Side chain choices in a minibinder against a YCII-related domain-containing protein

The starting design was a helical minibinder of 84 residues that rested its first two helices against the target, a YCII-related domain-containing protein (possibly a single domain of it). All structures and changes in binding described here were computed, and none was checked by experiment.

Target sequence: MQQYLLSIYQPDGPTPPPEFLEPIMRNVAAVNEEMQAAGAWVFTAGLHEPSTATVLRLKDEDVLTTDGPYVEGKEHIGGFTVIQAPDLDAALEWGGKLARAITLPIEVRPLRDGTCGG

Starting binder sequence: SKKVKKSLMPVPFQIYAILQKYVPDISSPEAREILKELGEYMNERANSLTEDNIVEFGRKHFPRVMSEENLEKAIEEVKAWLRQ

Modelled complex:
């Protein structure tokens, strides 16, 4: 069954207070439970702030490390869910439920199988 | 055209992000209480919430935690976001 990455994009800035997050987290948990009951859920994780990221780059023959996120902008990935669904339309229905629950944009991208170039 | 909203919804992240720019101390007890009241206000009106309602709430409650200049900027950004 085709797998999809559902990426959650959130505005940069401090973490909102618990009273803001509690209803959002409850709604997201309900969507995750629906995904699990339907056999669609694979994995979910939230990410720490972009300031906790580290970038590794090949420079000359060495791997160099730099603190901070790879892409700097007004928004960042705050978390993701991997699902399995029969087609894109079914995956978009799950993405819509998640978007309504978390009130943030959701990017839906199909995962490639293990075969490069195919 | 208009989307039918569910009866319970949280304050959207984008509204919090906008307020964070313009409220000098968004984590203050006073600002947090106003945010809680905004959430209650939105939930009470979920199926009938309008741009005017949100602006009216903002003008009534947020002057206590931000300048008039910042309030007008915040309202302008919220309106722009709602009209997307």
């Amino acid at each position: 069954m085709q797998q999809y990455l559902l990426s959650i994009y959130q505005p940069d800035g401090p973490t909102p207070p618990p009273e803001f997050l509690e209803p959002i987290m409850r709604n997201v948990a309900a969507v995750n439970e629906e995904m699990q009951a339907a056999g669609a859920w694979v994995f979910t994780a939230g990410l720490h702030e972009p300031s906790t990221a580290t970038v590794l780059r090949l420079k000359d023959e060495d791997v160099l490390t730099t603190d901070g996120p790879y892409v700097e902008g007004k928004e960042h990935i705050g978390g993701f869910t991997v699902i399995q669904a029969p087609d894109l339309d079914a995956a978009l229905e799950w993405g819509g439920k998640l978007a309504r629950a978390i009130t943030l944009p959701i990017e839906v991208r199909p995962l490639r199988d293990g075969t490069c170039g195919g | 055209s208009k989307k039918v909203k569910k009866s319970l919804m949280p304050v959207p992240f984008q509204i919090y992000a906008i307020l964070q720019k313009y409220v000098p101390d968004i984590s203050s007890p006073e600002a947090r209480e106003i945010l809680k009241e905004l959430g209650e206000y939105m939930n009470e009106r979920a199926n009938s919430l309008t741009e005017d309602n949100i602006v009216e709430f903002g003008r009534k409650h947020f002057p206590r935690v931000m300048s008039e200049e910042n309030l007008e900027k915040a309202i302008e950004e919220v309106k722009a976001w709602l009209r997307q």

The binder sat mainly on a proline-rich loop of the target and the helix that followed it. From binder helix 1, Pro10 lay against target Ile24 and Thr103, and Phe13 against target Pro16, Leu21, Ile24 and Leu104. Binder Tyr16 met target Pro16, Pro17 and Phe20, and binder Gln20 reached target Pro14. From binder helix 2, Arg32 formed a salt bridge with target Glu19. Lys6, in a binder loop, stood near the similarly charged target Arg100.

Round 1 changed binder Met9 to Phe in helix 1 and Trp81 to Phe in helix 4. Neither old residue had a steady contact with the target. The pair was predicted to be an improvement on the starting design and was carried forward. Phe9 grazed target Thr103, Phe81 had no lasting contact, and binder Asn43 gained a hydrogen bond to target Asn27. Because the mutations came together, neither could be credited alone.

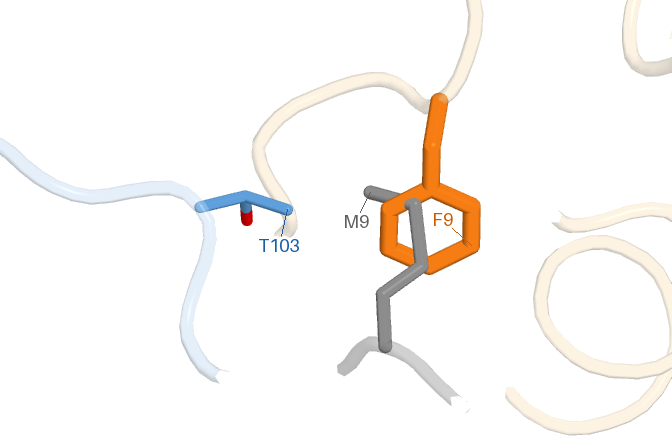
Met9 to Phe is shown near target Thr103, with the old binder laid onto the new pose, the old side chain in gray, the new one in orange and target residues in blue. In every panel, a dashed line is a polar contact in that particular model; only those that persist from model to model count as bonds in the text.

Round 2 changed Leu35 to Tyr in binder helix 2, where the leucine lay against target Pro17 and Phe20. The variant was expected to bind far less avidly than the best design so far and was dropped. It could not be placed reliably on the target. A long ring with a hydroxyl was probably too much for a nonpolar space that fitted leucine.

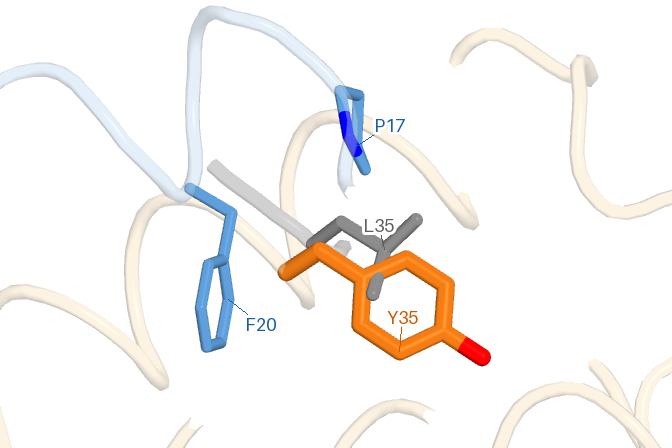
Leu35 to Tyr is shown with target Pro17 and Phe20.

Round 3 combined binder Phe9 to Tyr with Arg32 to Glu. The phenylalanine had brushed target Thr103, and the arginine had paired with target Glu19. In the prediction the change seemed to hurt, and it was not kept. No dependable complex emerged. Turning a salt bridge into two facing negative charges was a plausible cause, although the added hydroxyl at position 9 could also have contributed.

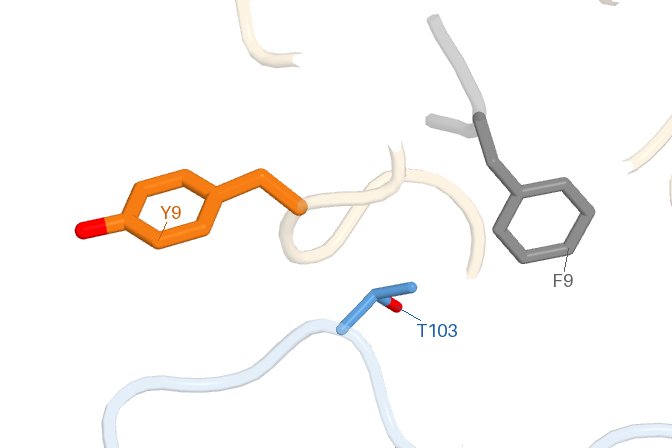
Phe9 to Tyr is shown near target Thr103, with the variant laid onto the earlier design's pose.

Round 4 changed binder Arg32 to His and Leu35 to Tyr, replacing the partner of target Glu19 and a side chain that covered target Pro17 and Phe20. The binder bearing both was predicted to stick far worse than the best design so far and was set aside. Its placement was uncertain. Tyr35 alone had already brought a large predicted loss, so little could be learned about the histidine.

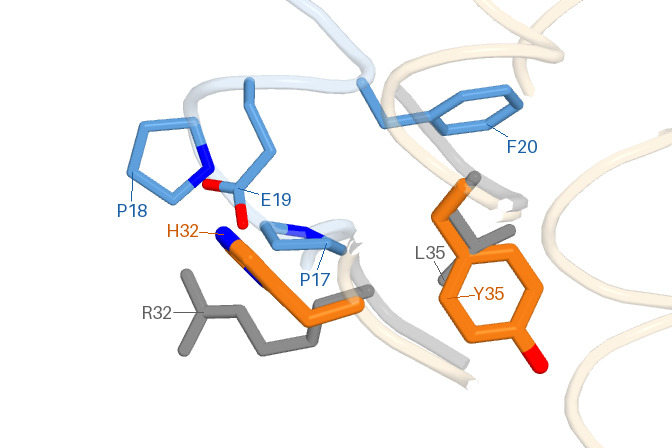
Arg32 to His and Leu35 to Tyr are shown with target Pro17, Pro18, Glu19 and Phe20, the variant overlaid on the earlier design's pose.

Round 5 changed Lys36 to Arg in binder helix 2, where the lysine rested on target Glu19. The arginine form was modelled as gripping about as tightly as the best design so far, and lysine stayed. Arg36 rested on the same glutamate, suggesting that either long, positively charged side chain could serve beside this acidic residue.

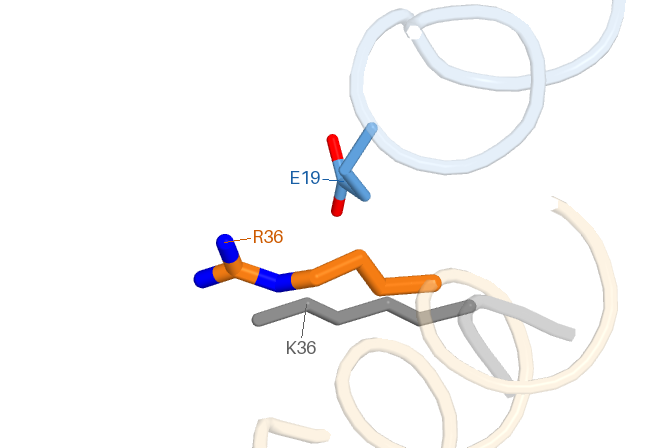
Lys36 to Arg is shown with target Glu19.

Round 6 changed Gly39 to Pro in binder helix 2, where the glycine made glancing contact with target Phe20 and Pro23. The mutation seemed to diminish predicted affinity and was discarded. No trustworthy bound structure was obtained. Proline lacks the backbone amide hydrogen that a helix uses, so it may have distorted helix 2, or its ring may have crowded the target.

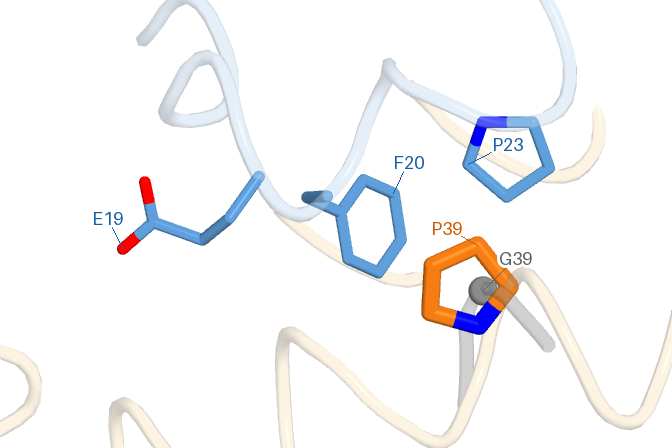
Gly39 to Pro is shown with target Glu19, Phe20 and Pro23.

Round 7 changed binder Arg32 to Ile, replacing only the salt bridge partner of target Glu19. The computed result was a regression from the best design so far, so arginine remained. The variant's contacts could not be established. Isoleucine is short and uncharged, and the simplest inference was that the charge and reach of arginine mattered here.

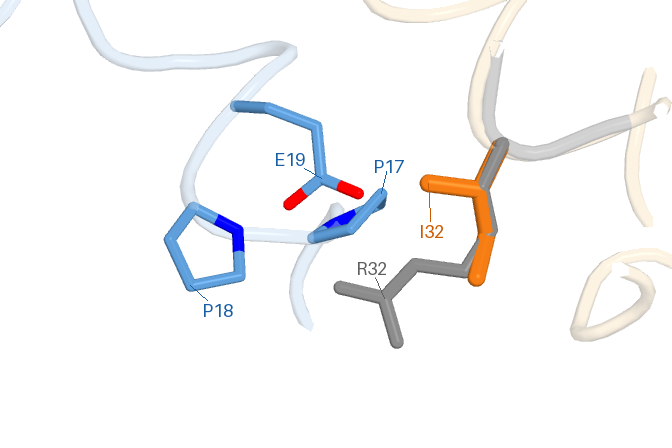
Arg32 to Ile is shown with target Pro17, Pro18 and Glu19, the variant overlaid on the earlier design's pose.

Round 8 changed Tyr16 to Thr in binder helix 1. In the best design so far, this tyrosine spread across target Pro14, Thr15, Pro16, Pro17 and Phe20. The variant was predicted to bind much less avidly and was rejected. It had no well-defined position on the target. Aromatic rings stack well against prolines, and a small threonine presumably could not cover the same stretch of loop.

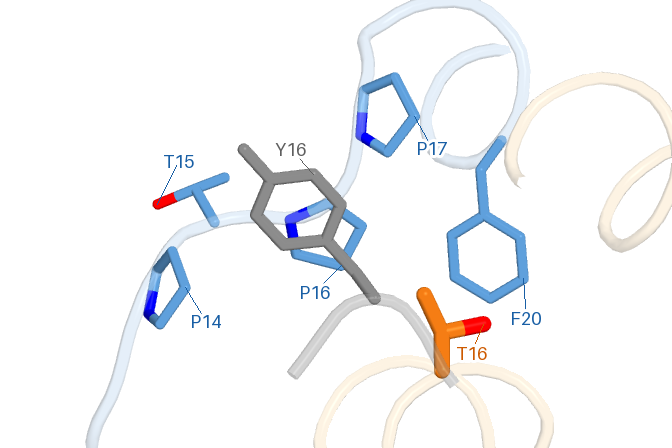
Tyr16 to Thr is shown with target Pro14, Thr15, Pro16, Pro17 and Phe20.

Round 9 changed Asn43 to His in binder helix 2. The asparagine touched target Pro23 and formed a hydrogen bond with target Asn27. The change seemed to hurt modelled binding and was left behind. The bound arrangement was unclear, but the bulkier ring may have fitted poorly where the small amide had sat.

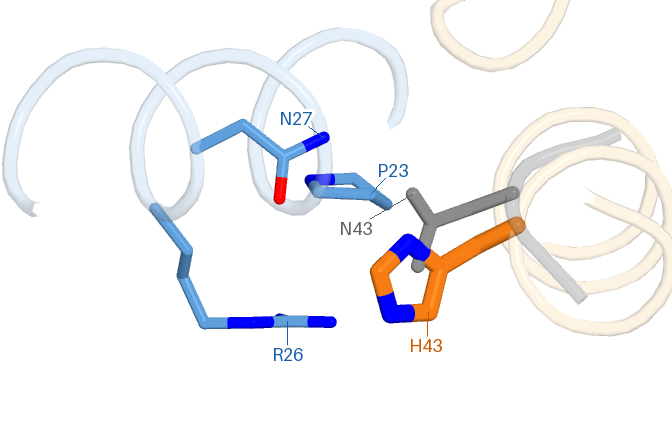
Asn43 to His is shown with target Pro23, Arg26 and Asn27, the variant overlaid on the earlier design's pose.

Round 10 changed Val11 to Ile in binder helix 1, where the valine leaned on target Thr103. The binder bearing isoleucine was expected to stick about as well as the best design so far, and valine was retained. Ile11 held no steady contact with the target, which suggested that the valine's contact contributed little.

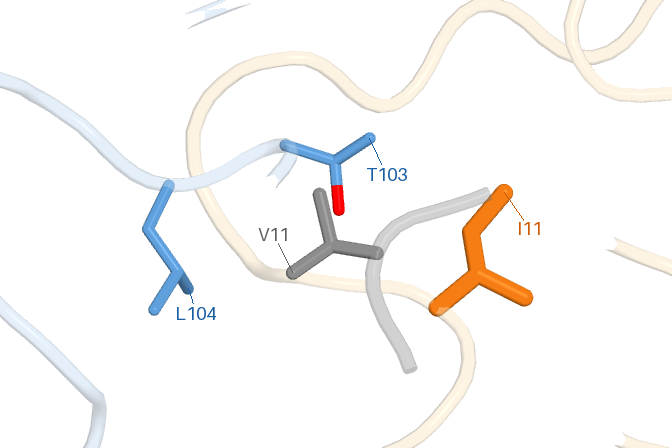
Val11 to Ile is shown with target Thr103 and Leu104.

Round 11 changed Glu40 to Met in binder helix 2, where the glutamate stood near another negative charge, target Glu22. The methionine form was computed to grip about as tightly as the best design so far and was not adopted. Met40 skimmed target Pro23, and binder Phe9 gained a contact with target Arg100. The repulsion may have been weak to begin with, as it often is between charges exposed to water.

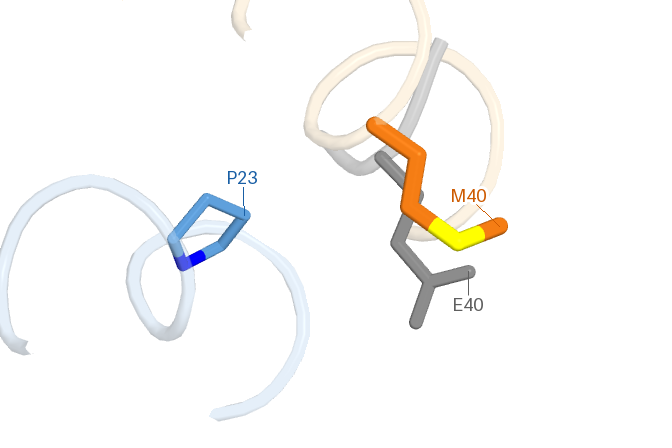
Glu40 to Met is shown with target Pro23.

Round 12 changed binder Arg32 to Tyr and Lys36 to Asn. Both old residues met target Glu19, the arginine through its salt bridge. Together the mutations seemed to diminish predicted affinity greatly, and neither was kept. No convincing complex was found. Removing two positive charges beside the glutamate was a likely reason, though the share of each mutation was unknown.

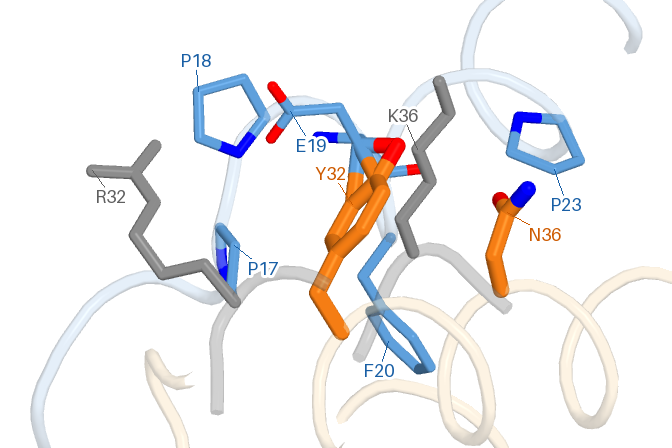
Arg32 to Tyr and Lys36 to Asn are shown with target Pro17, Pro18, Glu19, Phe20 and Pro23.

Round 13 changed Pro12 to Ile in binder helix 1, where the proline lay against target Phe20 and Ile24. The prediction was a large improvement, and this variant became the best design so far. Ile12 nestled among target Pro16, Phe20 and Leu21, and the surrounding contacts shifted. Binder Ser7, Leu8 and Phe9 gained contacts with target Thr103, Ile24 and Leu21, respectively. Binder Phe13 left target Leu21 and Leu104, and binder Asn43 lost its hydrogen bond to target Asn27. The larger nonpolar side chain probably filled this hydrophobic patch better, and removing a proline may also have let helix 1 settle differently.

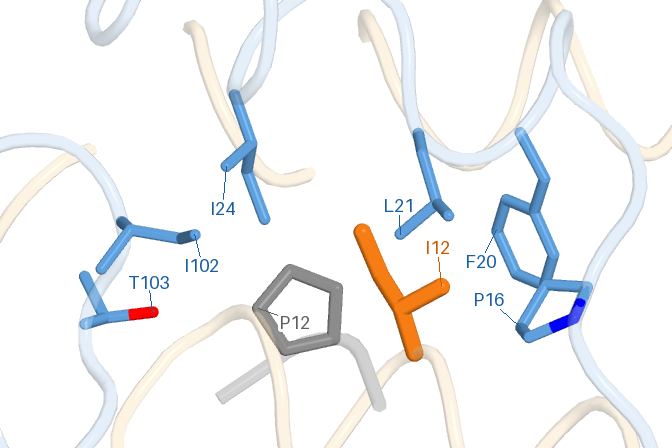
Pro12 to Ile is shown with target Pro16, Phe20, Leu21, Ile24, Ile102 and Thr103.

Round 14 changed binder Leu35 to Ile. The leucine still touched target Pro17 and Phe20. The variant was expected to bind less avidly than the best design so far, so leucine stayed. Ile35 kept target Phe20 but lost target Pro17, perhaps because isoleucine branches nearer the backbone. Taken with the tyrosine result, this suggested that the site selected for shape as well as hydrophobicity.

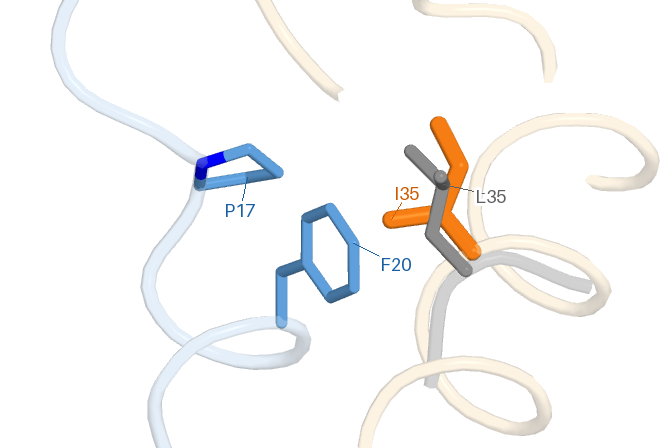
Leu35 to Ile is shown with target Pro17 and Phe20.

Round 15 changed binder Ile12 to Thr, replacing the side chain that met target Pro16, Phe20 and Leu21. The change seemed to hurt computed binding badly and was dropped. Thr12 kept the first two contacts but no longer reached target Leu21. Binder Pro10 also lost target Leu104, and binder Phe13 lost target Pro11 and Gly13. Threonine branches as isoleucine does, but it is shorter and polar, which probably suited this oily patch poorly.

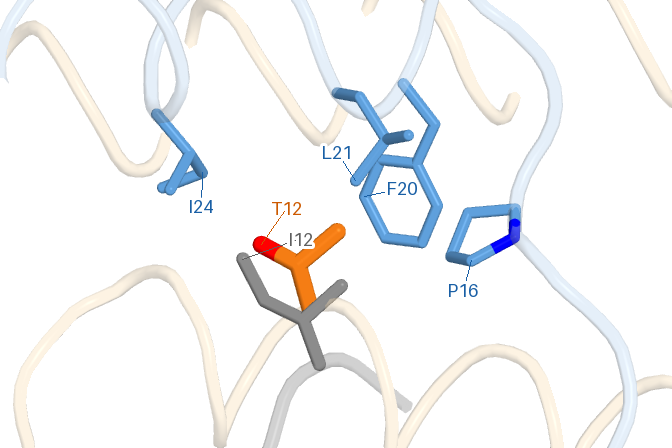
Ile12 to Thr is shown with target Pro16, Phe20, Leu21 and Ile24.

Round 16 changed binder Ile12 to Ala, starting from the same contacts with target Pro16, Phe20 and Leu21. The binder bearing alanine was predicted to stick far worse than the best design so far, and isoleucine remained. Ala12 touched only target Phe20. Binder Phe9 lost a backbone hydrogen bond to target Thr103, while binder Pro10 and Phe13 lost target Leu104 and Pro11, respectively. New contacts apparently did not compensate: binder Phe9 with target Met25, binder Phe13 with target Leu21, and a hydrogen bond from binder Asn43 to the backbone of target Pro23. Since alanine favors helices, the benefit of isoleucine probably depended on its nonpolar bulk and went beyond the removal of proline.

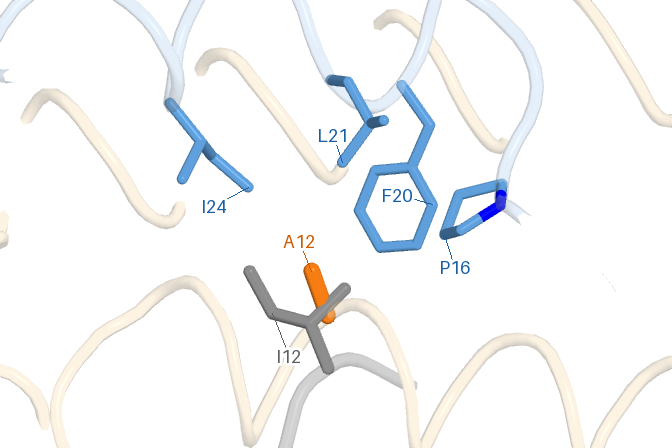
Ile12 to Ala is shown with target Pro16, Phe20, Leu21 and Ile24.

Round 17 changed binder Phe9 to Met, the residue of the starting design. By then the phenylalanine lay against target Leu21, Ile24, Ile102, Thr103 and Leu104, and made a backbone hydrogen bond to that threonine. The methionine form was modelled as gripping more tightly than the best design so far and was kept. Met9 preserved all of those contacts, while binder Ser7 lost target Thr103 and binder Phe13 lost target Gly13 and Pro14. The contacts did not explain the gain, though a flexible chain may have fitted more easily than a rigid ring. This did not contradict round 1, in which Phe9 arrived together with Phe81 and in a binder that still had Pro12.

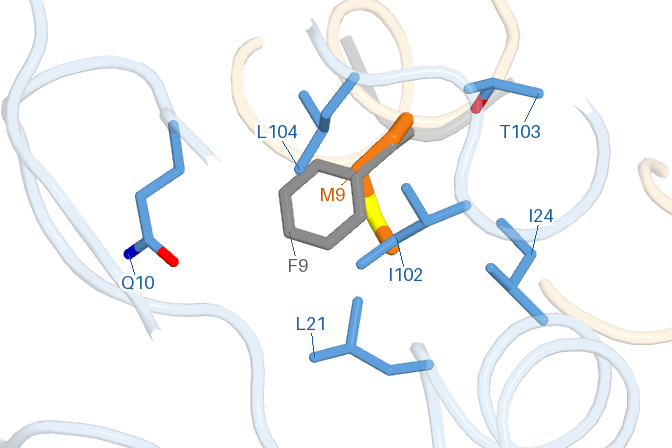
Phe9 to Met is shown with target Gln10, Leu21, Ile24, Ile102, Thr103 and Leu104.

The design from round 17 was the best overall. It was predicted to bind far better than the starting design, and its interface was modelled with confidence. It differed from the start only by Pro12 to Ile and Trp81 to Phe, the second of which was never tried alone.

Final binder sequence: SKKVKKSLMPVIFQIYAILQKYVPDISSPEAREILKELGEYMNERANSLTEDNIVEFGRKHFPRVMSEENLEKAIEEVKAFLRQ

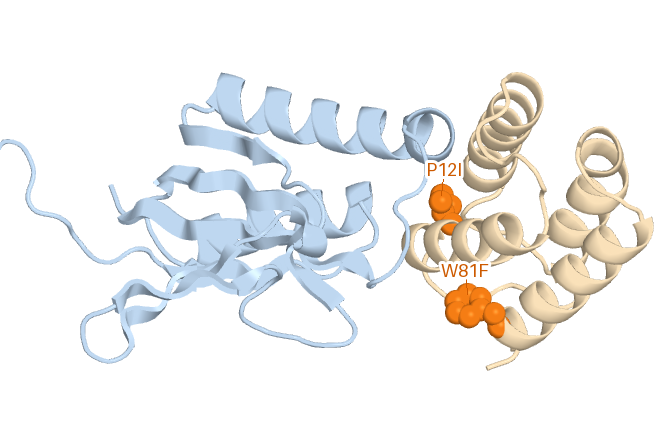
The whole final complex is shown with the target in pale blue, the binder in pale orange and the side chains that differ from the start as orange spheres.

Taken together, the predictions favored a binder that covered the target's prolines and nearby hydrophobic surface with closely fitting side chains. In binder helix 1, that meant isoleucine at position 12 against target Pro16 and Phe20, and the broad ring of Tyr16 along the target loop from Pro14 to Pro17. With Ile12 present, methionine was preferred to phenylalanine at position 9, where it lay among target Leu21, Ile24, Ile102, Thr103 and Leu104. In binder helix 2, the predictions favored leucine at 35 against target Pro17 and Phe20, and a long positive side chain, Arg32, facing target Glu19. Lysine and arginine served about equally at binder position 36, and the swaps tried at 11 and 40 made little difference.

The predictions argued against proline or a small or polar residue at binder position 12, a small threonine at 16, loss of the positive charge at 32, tyrosine or isoleucine at 35, proline at 39 and histidine at 43.